Student: How does a binder grip a helical surface where exposed leucines and phenylalanines lie beside acidic side chains? That is the problem posed by this plasmid stabilization protein from the FCB group.

The target sequence is: MAKQEKTAYEVKLTANALQNIDEITGYIAFVNHQFLNAAKVGDAIFAAIERIGNTPFAYKECPEMPTKSKMYRQAVCSSWLIIYKISGMKIIVLGIIHKSRKPSKIRSLKKQDK

The starting minibinder is: SDEVREEIRELIEEMRAVLEFFLEYGRYNMMYRALDQFEEIAKDEKAPEDVLEEIKEISQELLERLEEKVAEQ

Tutor: In general, by covering the nonpolar patches and leaving the charges with water or a partner. The structures and binding outcomes here are all computed by a structure prediction model, not measured. Each trial is compared with the reference, the best design so far.

Student: What happens with M30A and R33A?

Tutor: The pair is expected to hurt badly. In the binder's second helix, Met30 lies against target Asp22 and Phe30, and Arg33 against that same ring. Alanines probably leave this patch uncovered, and the model cannot place the variant reliably.

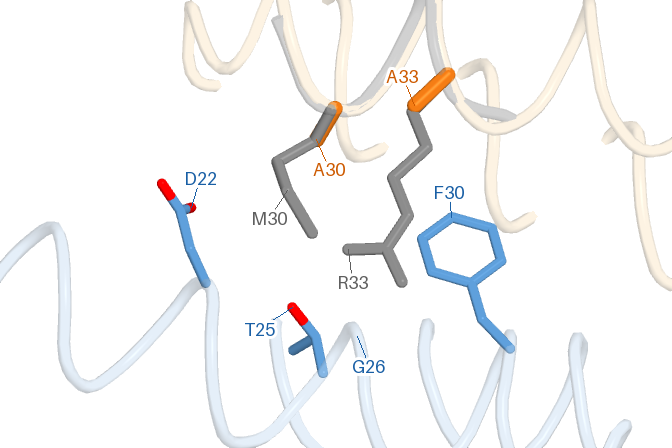
M30A and R33A overlaid on the reference pose near target Asp22 and Phe30, with old side chains gray, new ones orange and target residues blue. The close-ups each come from a single predicted structure, whose polar contacts are dashed; the description keeps to bonds found in a majority of the models.

Student: And A17G with Q37A?

Tutor: This variant is predicted to bind worse. Ala17, in the first helix, grazes target Leu36 and Ala39; glycine grazes only Ala39. Position 37, in the second helix, still meets target Phe30. Lost surface or a floppier helix could be responsible.

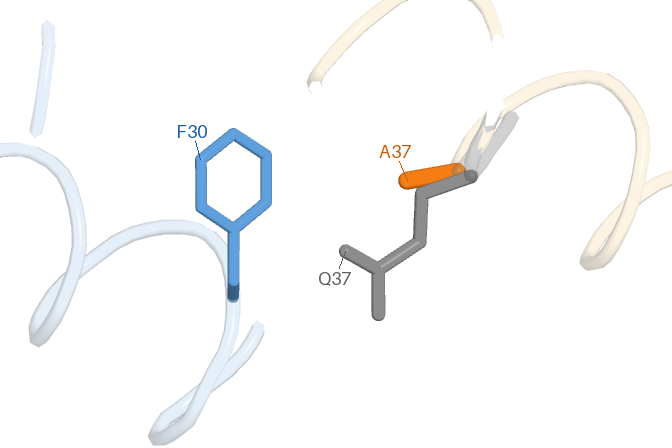
Q37A beside target Phe30.

Student: What about L11G and Y25L?

Tutor: They are predicted to bind far more weakly, with no dependable pose. Within the first helix, Leu11 rests on target Phe35 and Tyr25 on target Phe46. Both mutations shrink a side chain, and glycine may also loosen the helix.

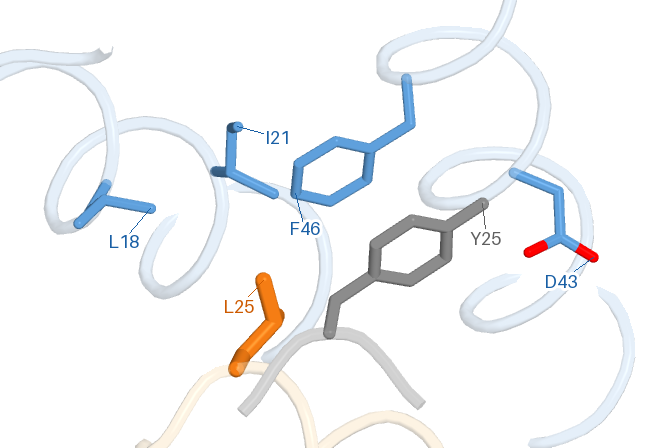
Y25L near target Leu18, Ile21, Asp43 and Phe46.

Student: How do R27H and A34Q fare?

Tutor: They are expected to hurt greatly, leaving the pose uncertain. Arg27, in the binder's loop, touches target Leu18 and forms a salt bridge with target Asp22. Histidine is shorter and mostly neutral. Glutamine may also be too large where Ala34, in the second helix, meets target Phe30.

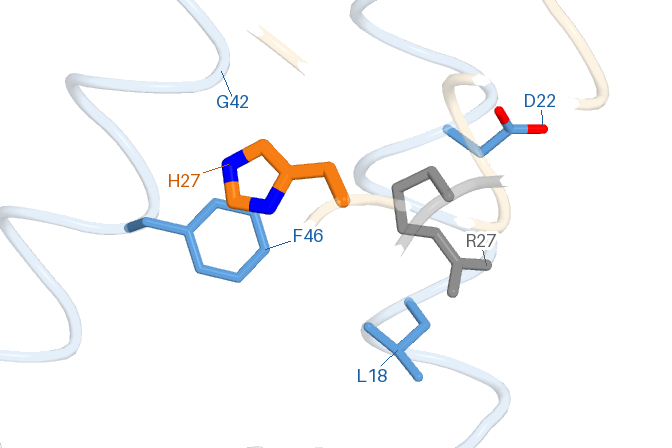
R27H near target Leu18, Asp22, Gly42 and Phe46.

Student: Suppose R27H comes with E14L instead?

Tutor: That is predicted to bind much worse too, without a trustworthy pose. Glu14, in the first helix, contacts target Leu36, so leucine looks plausible there. The recurring loss of Arg27 makes the salt bridge a suspect, though neither mutation is isolated.

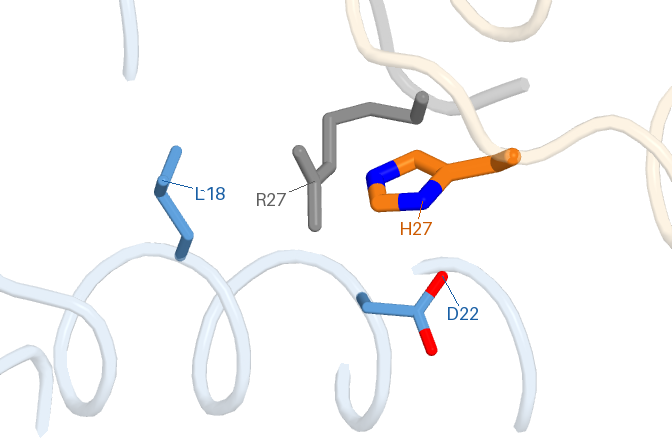
R27H beside target Leu18 and Asp22.

Student: And E14L with Y25N?

Tutor: Far weaker binding is predicted, and no convincing complex emerges. Arg27 is intact, but the binder gives up an acid next to target Leu36 and an aromatic ring against target Phe46. Either could matter.

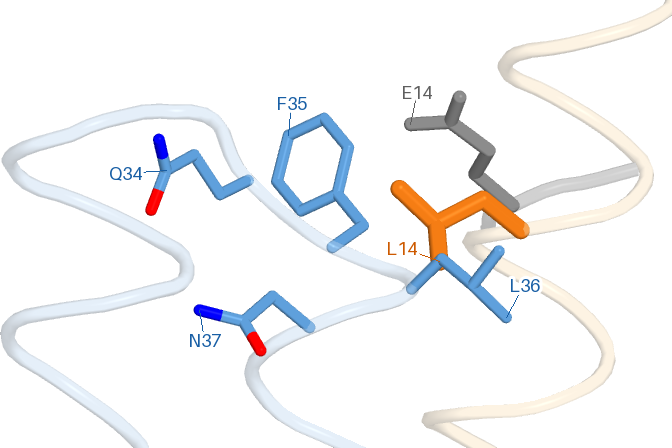
E14L overlaid on the reference pose near target Gln34, Phe35, Leu36 and Asn37.

Student: What do V18W and M30R do?

Tutor: They are expected to hurt severely, with the binder's placement unresolved. Val18, in the first helix, touches target Phe35, and tryptophan may overfill that space. Arginine at 30 could in principle pair with target Asp22, but replaces methionine's nonpolar cover for target Phe30.

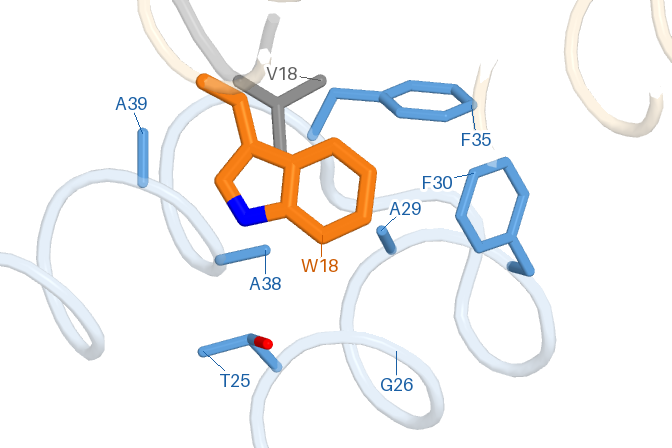
V18W among target Thr25, Ala29, Phe30, Phe35, Ala38 and Ala39.

Student: How about Y25N with R33E?

Tutor: Predicted binding is about unchanged, so the reference stays. Asn25 still reaches target Phe46. Glu33 loses steady contact with target Phe30, while binder Phe22 settles against it. Neither Tyr25 nor Arg33 seems indispensable, which casts suspicion on their earlier partners, particularly E14L, although these two mutations might offset each other.

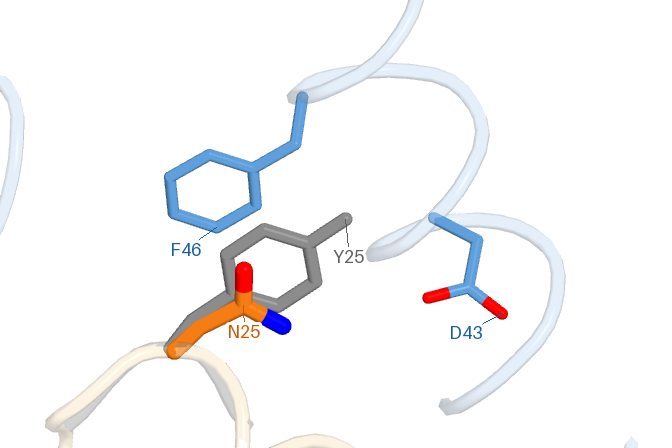
Y25N beside target Asp43 and Phe46.

Student: What of F22L and R27V?

Tutor: The result is predicted to bind much more weakly and has no reliable pose. Phe22, in the first helix, only brushes target Thr25 and Phe30, and leucine is smaller. Valine at 27 cannot form a salt bridge with target Asp22, a likely liability.

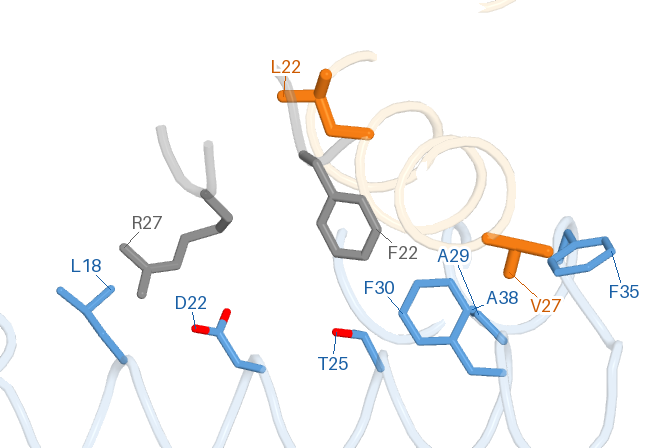
R27V and F22L overlaid on the reference pose near target Leu18, Asp22, Thr25 and Phe30.

Student: And Y25Q with A34E?

Tutor: Together they are expected to hurt a great deal, and the model finds no firm placement. Glutamine replaces the ring against target Phe46, but asparagine was tolerated there in one pairing. I therefore suspect Glu34, which would bring bulk and charge against target Phe30.

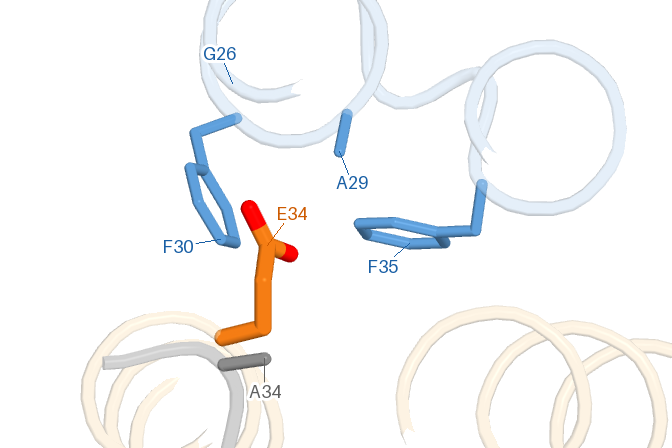
A34E overlaid on the reference pose near target Gly26, Ala29, Phe30 and Phe35.

Student: What happens with L11K and E14D?

Tutor: This pair is expected to help, and becomes the reference. Lys11 gives up leucine's contact with target Phe35, while Asp14 touches both Phe35 and Leu36 on the target. Perhaps the shorter acid fits more closely while lysine faces water, but the credit cannot be divided.

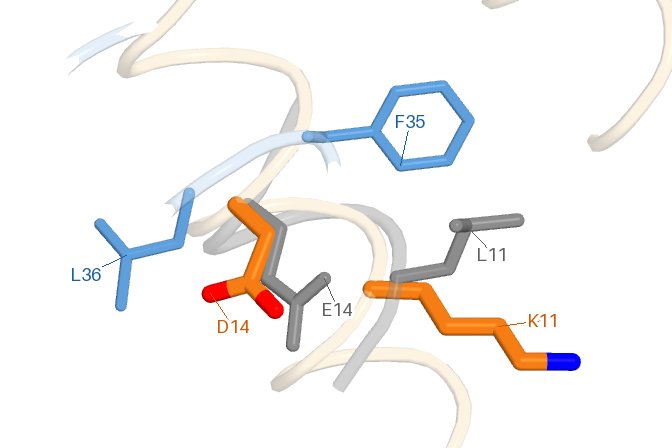
E14D and L11K beside target Phe35 and Leu36.

Student: From there, D14Q and F21E?

Tutor: They are predicted to bind far worse, with no credible pose. Phe21, in the first helix, spans target Thr25, Ala39, Gly42, Asp43 and Phe46. Glutamate would remove that broad packing and put negative charge near Asp43. Replacing Asp14 beside target Phe35 and Leu36 may add to the damage.

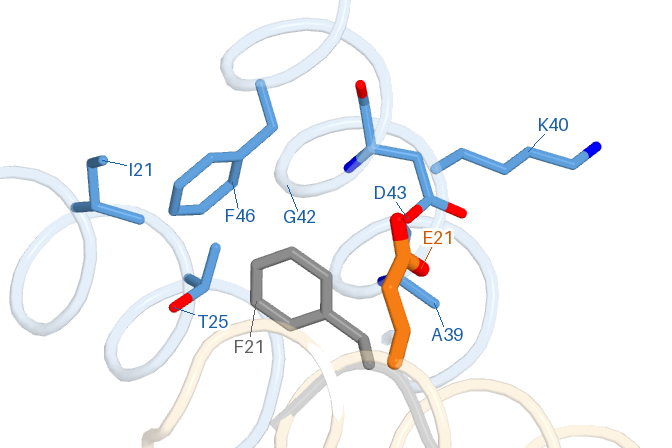
F21E overlaid on the reference pose near target Thr25, Ala39, Gly42, Asp43 and Phe46.

Student: What about R9E and V18L?

Tutor: This design is predicted to bind more tightly and takes over as the reference, retaining Lys11 and Asp14. Where valine touched target Phe35 and Ala38, leucine also reaches Phe30 and Ala39, and binder Gln37 gains contact with target Phe35. Fuller packing is the likely reason. Position 9, in the first helix, has no steady target contact either way, though its charge reversal could contribute.

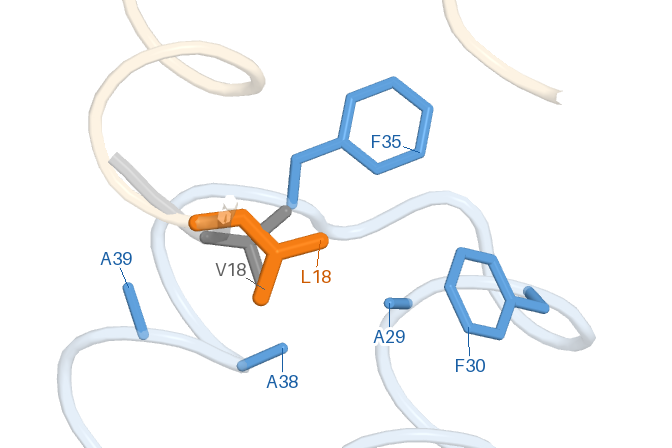
V18L among target Ala29, Phe30, Phe35, Ala38 and Ala39.

Student: And F22K with R33I?

Tutor: Much weaker binding is predicted, with the pose in doubt. In this reference, Phe22 lies on target Thr25, and Arg33 on target Phe30. Since Arg33 was replaceable once, a lysine charge in a nonpolar spot is the likelier problem, though isoleucine may also fit poorly.

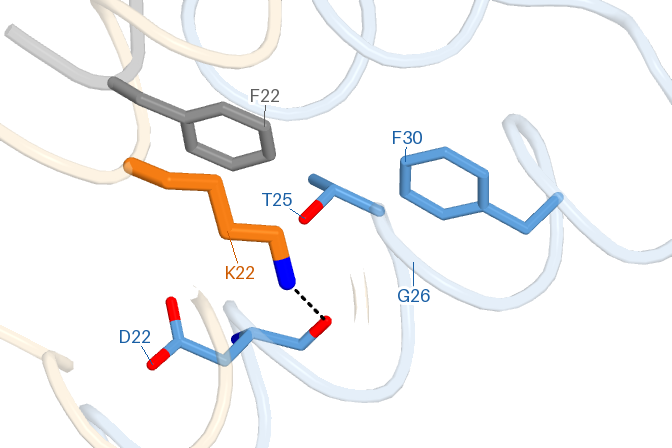
F22K near target Asp22, Thr25, Gly26 and Phe30.

Student: How do D14S and R27H do?

Tutor: They are expected to hurt sharply, and no dependable complex forms in the model. Serine offers less surface to target Phe35 and Leu36, while histidine again gives up arginine's reach and charge beside target Asp22.

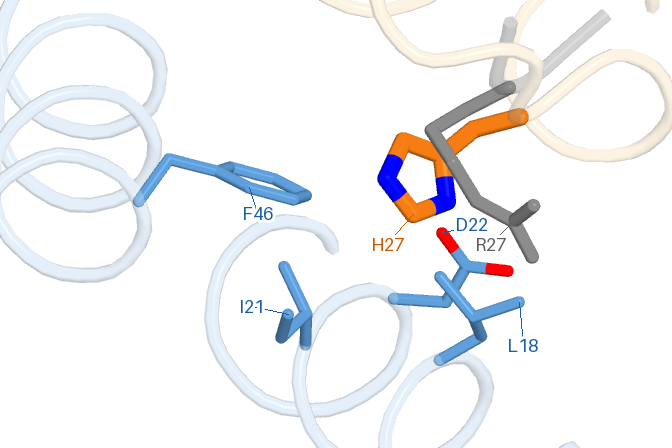
R27H near target Leu18, Ile21, Asp22 and Phe46.

Student: What about L18F and I41L?

Tutor: That variant is predicted to bind far worse. Phe18 gains target Thr25 and Ala29 but loses Ala39. In the second helix, Leu41 drops isoleucine's contact with target Phe35. Binder Asp14, Phe22 and Arg33 also lose their hold on target Phe35, Thr25 and Phe30, respectively. The larger ring may wedge the surfaces apart, though I41L could share the blame.

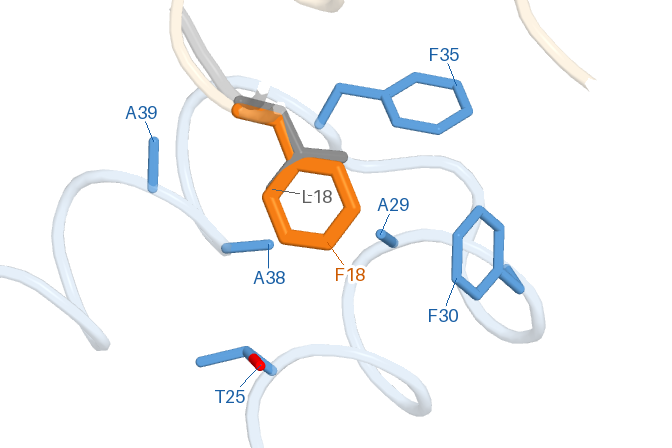
L18F among target Thr25, Ala29, Phe30, Phe35, Ala38 and Ala39.

Student: Which design comes out best?

Tutor: The one carrying R9E, L11K, E14D and V18L. It is predicted to bind better than the start, with a confidently modelled interface.

Its sequence is: SDEVREEIEEKIEDMRALLEFFLEYGRYNMMYRALDQFEEIAKDEKAPEDVLEEIKEISQELLERLEEKVAEQ

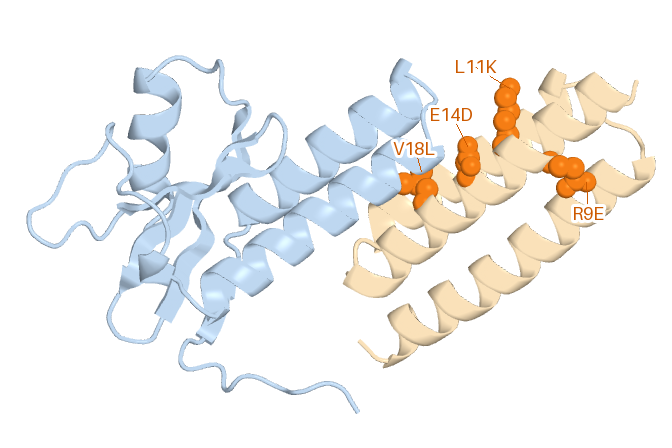
The final complex, with the target pale blue, the binder pale orange and side chains that differ from the start as orange spheres.

Student: So what does this target want?

Tutor: The predictions favor closely fitted nonpolar cover around target Phe30 and Phe35: leucine at binder position 18, supported by Met15, a small Ala34, Gln37 and Ile41. They favor aromatic Phe21 across the target's Gly42 region, Phe22 against Thr25, and Met30 beside Asp22. Among the charges, they favor Arg27 paired with target Asp22 and a short acid at 14. Binder positions 11, 25 and 33 tolerate some polar replacements.

Since the mutations came in pairs, these preferences are inferences. The predictions argue against large rings at 18, leucine at 14, charge at 21 or 22, bulk at 34, and replacing Met30 or Arg27.